Designing a nanobody against a DUF4362 protein

The target is a DUF4362 domain-containing protein from Bacillus weihaiensis.

Target sequence: MNENELSRGVSSDFIPSVEDIVDSHGDIRNLETFFTYLEKVSEKVPETIRVVKYTTEGAPIIHDLAYDGENHIISTIDSTRDEFGQGDISRAICKSIEKEEMVDRTDYSLSGCDVVEHDRLILVEWE

Starting nanobody: DVQLVESGGGLVQPGGSLRLSCAASESISARDFLAWYRQGPGEQRELVAVITSDGAKFYADSVKGRFTISRDNAKNMVYLLMSNLRPEDTAVYYCNRFNAGPWGQGTQVTVSS

Predicted complex (target, then binder):
């Protein structure tokens, strides 16, 4: 790169689609799309969503959740644009999405994953 | 409407191999993830393997290193090569689009001496 160097940790070529759920450090675009997905999972209707989060350096972390209409969710975490991390694509098969209601927030997490690093928060919904 | 028909099952001894085939009646969408599932006696159906639209592969832990999923888009075929078979692999095997529709009849795999 012979002109301007890219900002450290920032991907220059990724733009979320209009349908994607985008979590900009707690400011979530398309949160209703996530709730529709939860309804489809509860109704055993197949569906796939994409949740995009950003590192503190601004690199996108892309988390795809593909539900098969049975009891399987394939979780794919694409960290290839994160220069400070492993920079890989990680996949797991998971059993469910768990909801934990607290006083000021609700946490949504994957559960029962065959790769334990995927048993983690998908989103936090603040009150 | 795409129909997926499984074949290639049979009786095999432990340690043996089988190749299952799944034929589509018409072109499968380039966007489809394709999958093999299995259901053992008295068990719930479980996912065995997925091949994504771009050819990436995912396997259940119980079959990693022993099974290989592949697809041939030109022939509208999906395959499952099963090696080093064990009695616990005994099941009816189903091919389906990962996030879609009705199940076929499946193909029986029996691993027994």
């Amino acid at each position: 790169m012979n002109e301007n160097e890219l900002s450290r940790g920032v991907s220059s070529d990724f733009i979320p689609s209009v349908e994607d759920i985008v979590d900009s450090h707690g400011d979530i675009r398309n949160l209703e799309t996530f709730f529709t997905y939860l309804e489809k999972v509860s109704e055993k209707v197949p569906e796939t969503i994409r949740v995009v989060k950003y590192t503190t350096e601004g690199a996108p972390i892309i988390h795809d959740l593909a539900y098969d209409g049975e009891n399987h969710i394939i979780s794919t975490i694409d960290s290839t644009r994160d220069e400070f991390g492993q920079g890989d694509i990680s996949r797991a098969i998971c059993k469910s999405i768990e909801k934990e209601e607290m006083v000021d927030r609700t946490d949504y997490s994957l559960s029962g994953c065959d790769v334990v690093e995927h048993d983690r928060l998908i989103l936090v919904e603040w009150e | 409407d795409v129909q997926l028909v499984e074949s290639g099952g049979g009786l095999v001894q432990p340690g043996g191999s089988l190749r299952l085939s799944c034929a589509a009646s018409e072109s499968i969408s380039a966007r489809d993830f394709l999958a093999w599932y299995r259901q053992g006696p008295g068990e719930q159906r479980e996912l065995v393997a997925v091949i994504t639209s771009d050819g990436a592969k995912f396997y259940a832990d119980s079959v990693k290193g022993r099974f290989t999923i592949s697809r041939d888009n030109a022939k509208n075929m999906v395959y499952l090569l099963m090696s080093n078979l064990r009695p616990e692999d005994t099941a009816v095997y189903y091919c389906n689009r990962f996030n879609a529709g009705p199940w076929g009849q499946g193909t029986q795999v029996t691993v027994s001496s």

The site spans target strands, which carry Glu47, Thr48, Ala66, Tyr67, Ile74, Arg91, Ala92 and Ile93, and loops, which carry Pro46, Asp68, Glu70, Asn71, His72 and Asp114. Numbering is sequential along each chain and follows no antibody scheme. All structures and outcomes here are computed predictions, with no experiment behind them. Each design adds one mutation to the best so far, called the incumbent, and is compared with it.

1. Problem: What does F98Y, in the binder's CDR3, do to the starting design? Solution: It is expected to hurt. Phe98 rests against the target's Ala66, Asp68 and Ile74, whereas the tyrosine variant cannot be placed reliably. The added hydroxyl may be hard to accommodate there.

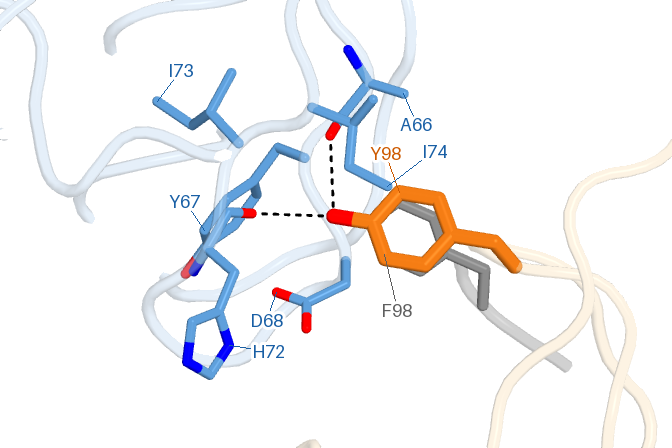
F98Y is shown with the old side chain in gray, the new one in orange and target residues, including Ala66, Asp68 and Ile74, in blue. Throughout, dashed lines are the polar contacts of just the one model drawn; the text goes by what most predictions agree on, which may be fewer bonds.

2. Problem: How does V50T in CDR2 fare? Solution: The predicted effect is negative. Val50 touches the target's Ile74, and with threonine the binding arrangement becomes uncertain. The two side chains have similar shapes, so polarity beside a hydrophobic residue is the likely cost.

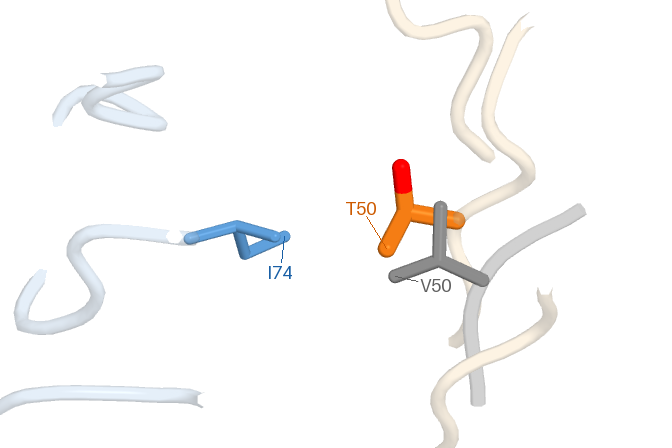
V50T appears beside the target's Ile74.

3. Problem: What follows from F58L in CDR2? Solution: It is expected to help greatly, and this design becomes the incumbent. Phe58 meets the target's Arg91 and Ile93; leucine keeps both and adds Ile74 and Ala92. Binder Ala56 also gains contact with Arg91, and Phe98 with target Tyr67, although Val50 leaves Ile74. The smaller, branched side chain probably lets the surfaces fit more closely.

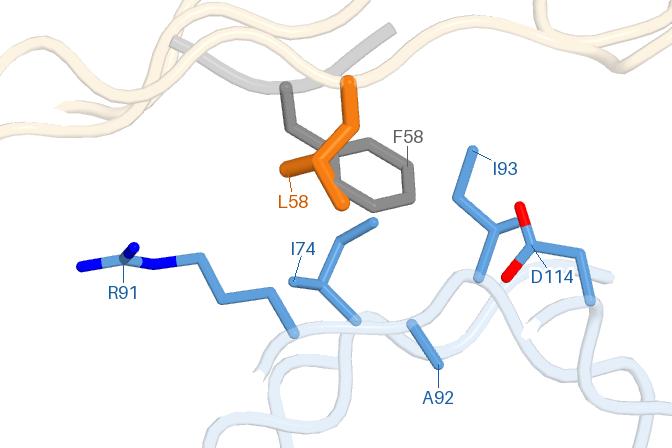
F58L is shown among target residues Ile74, Arg91, Ala92 and Ile93.

4. Problem: What is the effect of T52Y in CDR2? Solution: This mutation is expected to hurt. Thr52 only grazes the target's Arg91, and tyrosine lies against it. However, binder Phe33, Ala56 and Phe98 lose their respective contacts with target Ile74, Arg91 and Tyr67, suggesting that the local gain disturbs the wider fit.

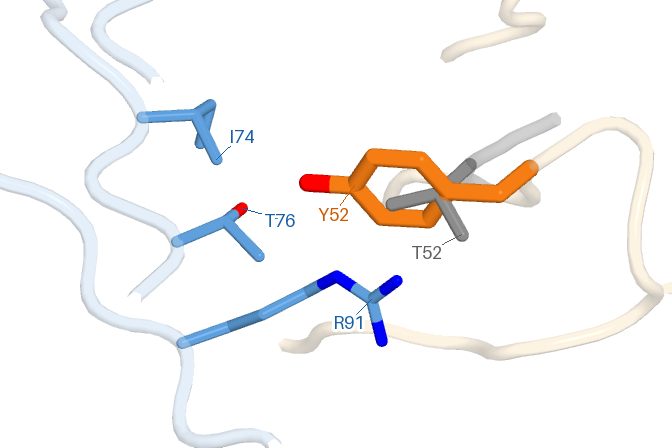
T52Y is drawn with the target's Ile74, Thr76 and Arg91.

5. Problem: How does the incumbent respond to D54S in CDR2? Solution: The predicted effect is strongly negative. Asp54 forms a salt bridge with the target's Arg91, which the short, neutral serine hardly reaches. Binder Ala56 also loses Arg91, and Phe98 loses target Tyr67. The charge pair may hold this loop in place.

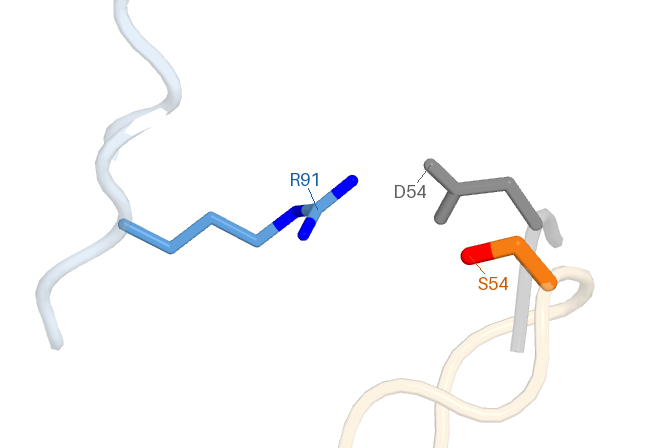
D54S appears next to the target's Arg91.

6. Problem: What happens with A56Y, also in CDR2? Solution: It is expected to hurt. Both side chains touch the target's Arg91, so the ring finds no new partner. Binder Gln44 gains a hydrogen bond to target Asn71, but Leu58 loses target Ala92, perhaps because the extra bulk shifts the loop.

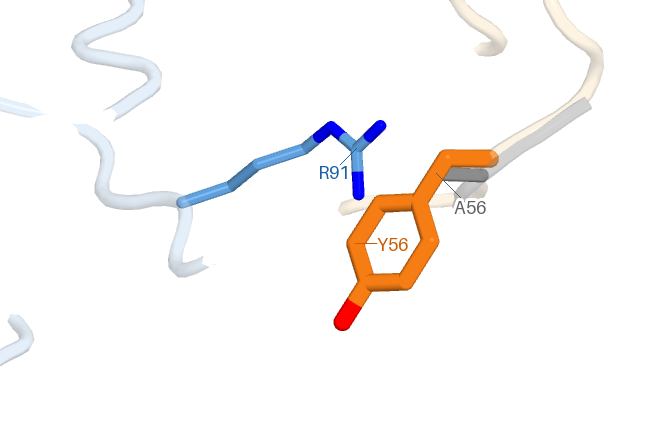
A56Y is shown with the target's Arg91.

7. Problem: How does D54L in CDR2 compare with the incumbent? Solution: It is expected to hurt badly. Leucine cannot reproduce aspartate's salt bridge to the target's Arg91, and no dependable model of the complex emerges. With both polar and hydrophobic replacements faring poorly, the negative charge appears to be what matters.

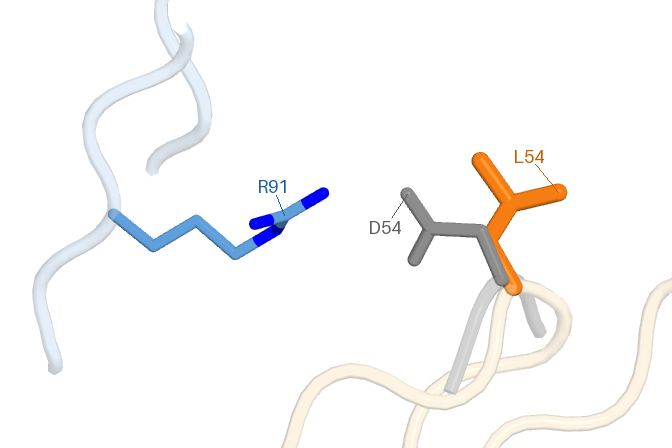
The D54L variant is laid onto the earlier design's pose, beside target Arg91.

8. Problem: What does F98L do in CDR3? Solution: The predicted effect is large and negative. In the incumbent, Phe98 contacts the target's Ala66, Tyr67, Asp68, His72 and Ile74; leucine retains only Asp68. Binder Leu58 also loses target Ala92, while Gln44 gains a hydrogen bond to target Asn71. Leucine seems too small to cover the ring's patch.

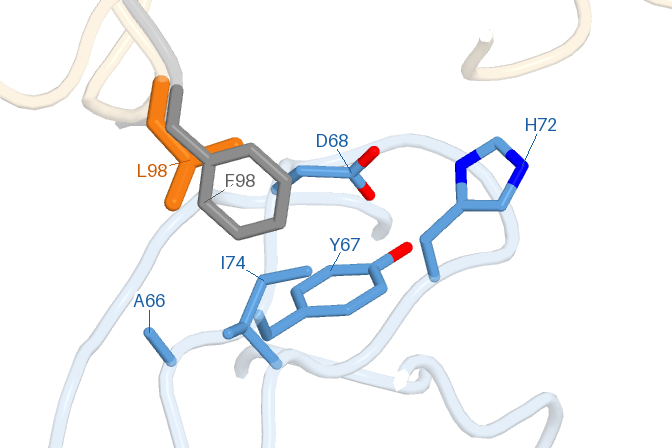
F98L is drawn with target residues Ala66, Tyr67, Asp68, His72 and Ile74.

9. Problem: What comes of A100V in CDR3? Solution: The mutation is expected to hurt. Ala100 brushes the target's Pro46, whereas valine has no consistent partner, and binder Phe98 loses target His72. Branching near the backbone may add bulk without useful reach.

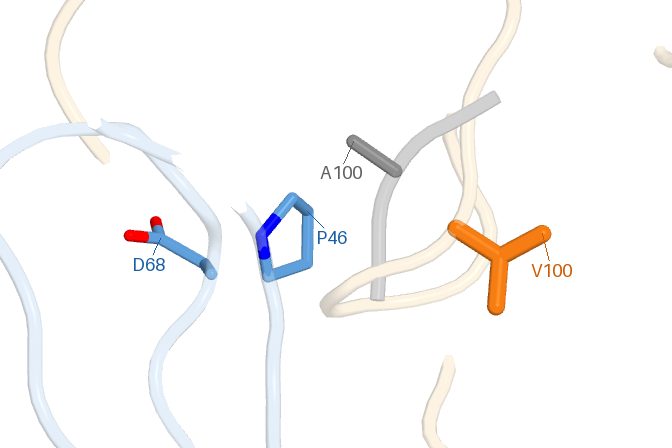
A100V appears with the target's Pro46 and Asp68.

10. Problem: How does F98V in CDR3 fare? Solution: A strongly negative effect is predicted. Valine keeps the target's Asp68 and Ile74 but gives up Ala66, Tyr67 and His72. Binder Val50 picks up Ile74, and Thr52 replaces Ala56 against target Arg91. These shifts apparently cannot make up for a broad aromatic face.

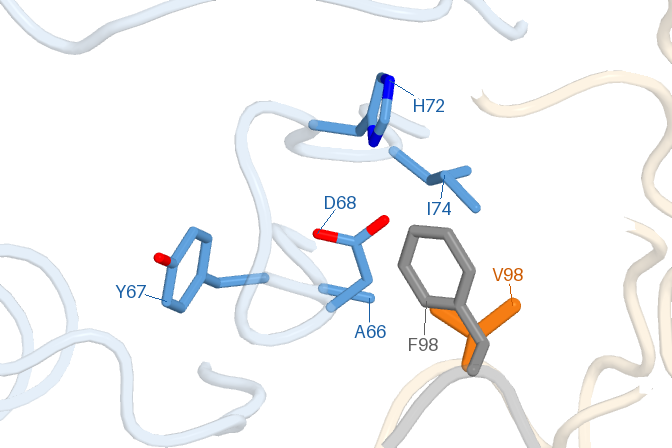
F98V is shown among the target's Ala66, Tyr67, Asp68, His72 and Ile74.

11. Problem: What is the outcome of L58W in CDR2? Solution: It is expected to hurt considerably. Of leucine's target partners, tryptophan keeps Ile93 and loses Ile74, Arg91 and Ala92. It hydrogen-bonds to target Asp114, as binder Trp103 now does to Glu70, and Val50 regains Ile74. Yet binder Leu47 loses its backbone hydrogen bond with target His72, and Ala56 leaves Arg91. The large ring probably disrupts the close fit.

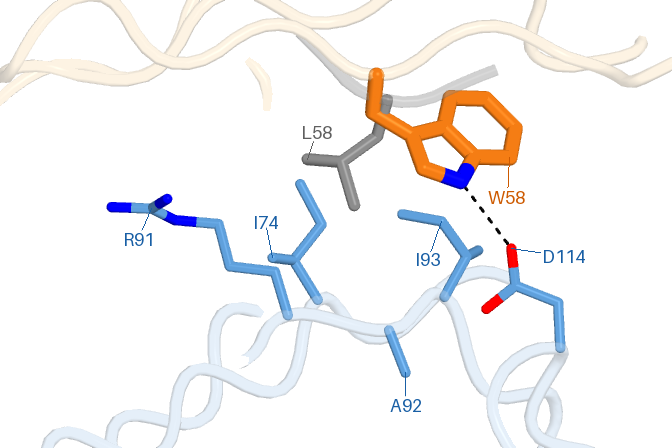
L58W is drawn with target residues Ile74, Arg91, Ala92, Ile93 and Asp114.

12. Problem: What happens with N99G in CDR3? Solution: The predicted effect is positive, and the mutation joins F58L in the incumbent. Asn99 hydrogen-bonds to the target's Thr48, while glycine merely skims Pro46 and Asp68. Binder Phe98 loses target His72, but framework Arg45 gains a salt bridge with target Glu70. Glycine's backbone freedom may let the binder settle differently, though its own contacts do not explain the gain.

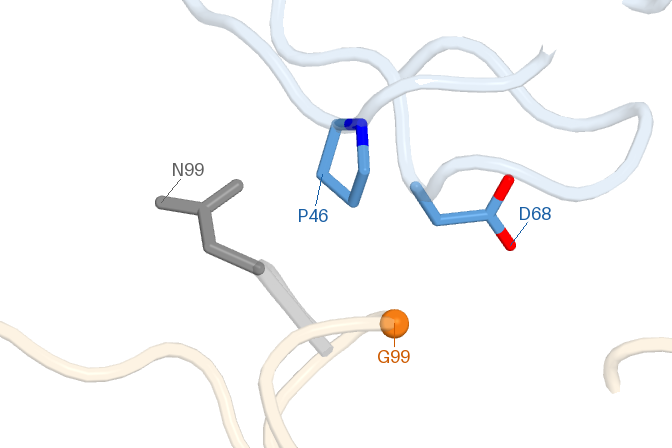
N99G is shown near target Pro46 and Asp68, with the old binder laid onto the new pose.

13. Problem: What does T52F do in CDR2? Solution: The predicted effect is about neutral, so the incumbent stays. Phenylalanine turns threonine's glancing contact into packing against the target's Ile74 and Arg91, but binder Ala56 loses Arg91. The changes may cancel, and tyrosine's poorer result on an earlier incumbent could reflect its hydroxyl.

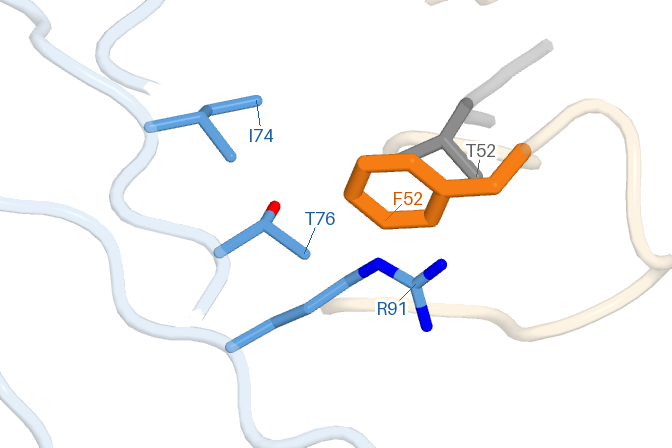
T52F appears with the target's Ile74, Thr76 and Arg91.

14. Problem: How does A56D in CDR2 compare? Solution: Little change is expected, and it is not kept. Aspartate exchanges alanine's packing against the target's Arg91 for a salt bridge. Binder Thr52 also settles against Arg91, while Leu58 loses target Ala92. Since binder Asp54 already pairs with that arginine, another acid may add little.

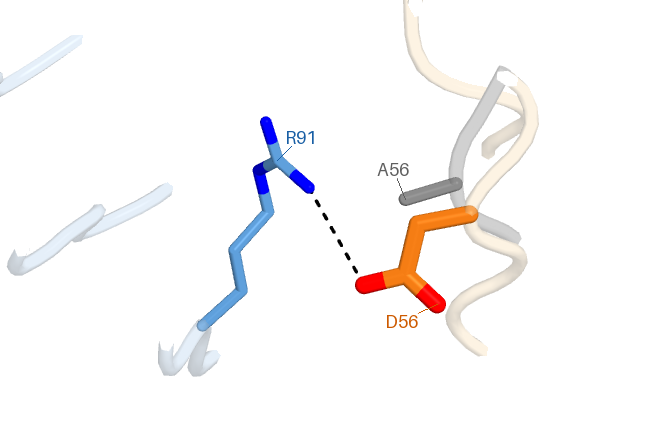
A56D is drawn beside the target's Arg91.

15. Problem: What follows from L58K in CDR2? Solution: It is expected to hurt severely. Leucine nestles among the target's Ile74, Arg91, Ala92 and Ile93, whereas the lysine variant has no trustworthy placement. A positive charge probably suits neither the hydrophobic residues nor the neighboring arginine.

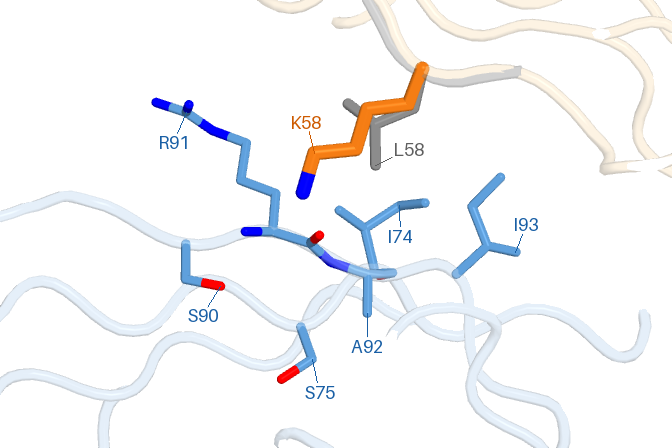
The L58K variant is laid onto the earlier design's pose, near target Ile74, Arg91, Ala92 and Ile93.

16. Problem: What is the effect of A100Y in CDR3? Solution: It is expected to help, and this design becomes the incumbent. Where alanine scarcely reaches the target's Pro46, tyrosine lies against it and hydrogen-bonds to the backbone of target Glu47. Aromatic rings pair well with proline, and tyrosine plausibly supplies the reach that valine lacks.

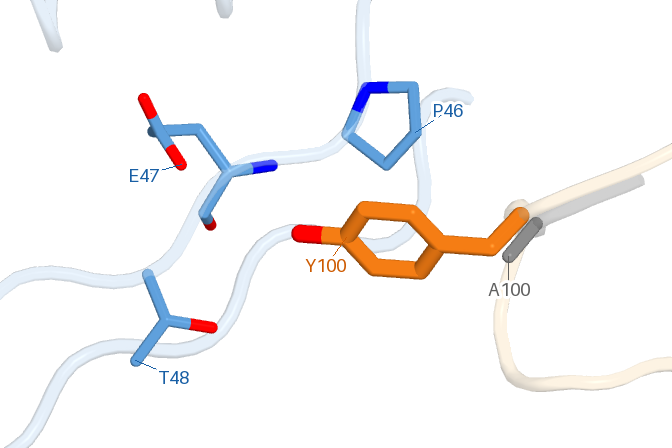
A100Y is shown with the target's Pro46, Glu47 and Thr48.

17. Problem: How does F33Y in CDR1 fare? Solution: It is expected to make no real difference, so Phe33 stays. Either ring contacts the target's Ala66 and Ile74, suggesting that the hydroxyl is simply tolerated. A new hydrogen bond from binder Gln44 to target Asn71 brings no evident benefit.

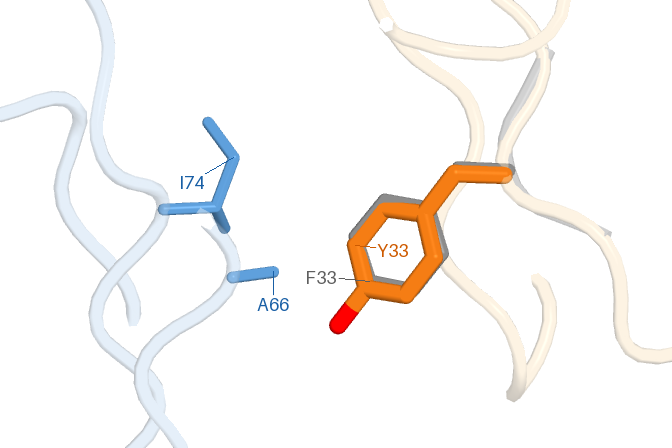
F33Y appears beside the target's Ala66 and Ile74.

18. Problem: What comes of T52D in CDR2? Solution: The prediction is essentially unchanged, and the incumbent stands. Threonine lightly touches the target's Ile74 and Arg91; aspartate forms a salt bridge with Arg91, but binder Leu58 loses target Ala92. As at position 56, the extra acid may be redundant.

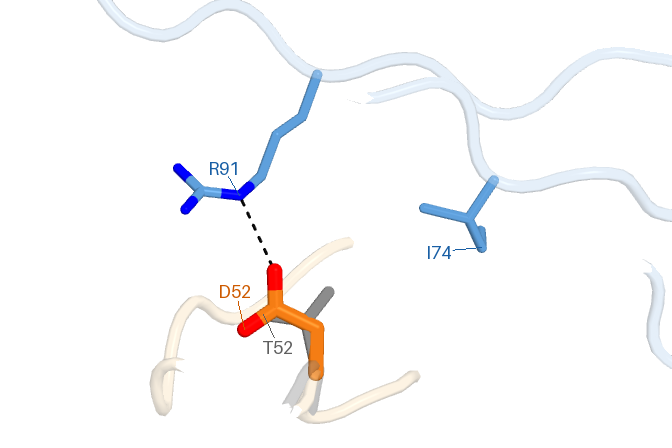
T52D is drawn with the target's Ile74 and Arg91.

The best design overall carries F58L, N99G and A100Y. It is predicted to be far better than the start, and its interface is modelled with confidence.

Final nanobody: DVQLVESGGGLVQPGGSLRLSCAASESISARDFLAWYRQGPGEQRELVAVITSDGAKLYADSVKGRFTISRDNAKNMVYLLMSNLRPEDTAVYYCNRFGYGPWGQGTQVTVSS

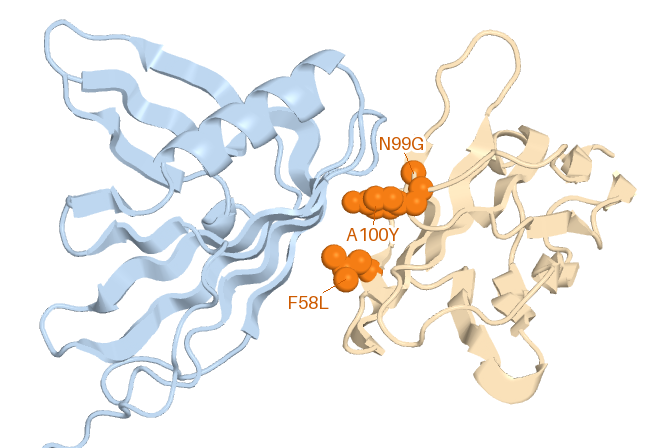
The whole final complex shows the target in pale blue and the binder in pale orange, with side chains that differ from the start as orange spheres.

Against this target, the predictions favor two hydrophobic anchors and a charge pair. Binder position 58 prefers leucine against target Ile74, Arg91, Ala92 and Ile93, over an aromatic ring or lysine. Position 98 prefers phenylalanine across target Ala66, Tyr67, Asp68 and Ile74, over smaller side chains or tyrosine. Position 54 favors aspartate facing target Arg91, while further acids at 52 or 56 add no clear benefit.

In CDR3, the predictions also favor flexible glycine at 99 and tyrosine at 100, reaching target Pro46 and Glu47. Position 33 accepts phenylalanine or tyrosine. The framework, untested by mutation, supplies modelled support: binder Tyr37 and Leu47 hydrogen-bond to target Asp68 and His72, and binder Arg45 and Lys64 pair with target Glu70 and Asp114. The predictions argue against threonine at 50, tyrosine at 52 or 56, valine at 100 and, most strongly, giving up the acid at 54 or the close fit at 58 and 98.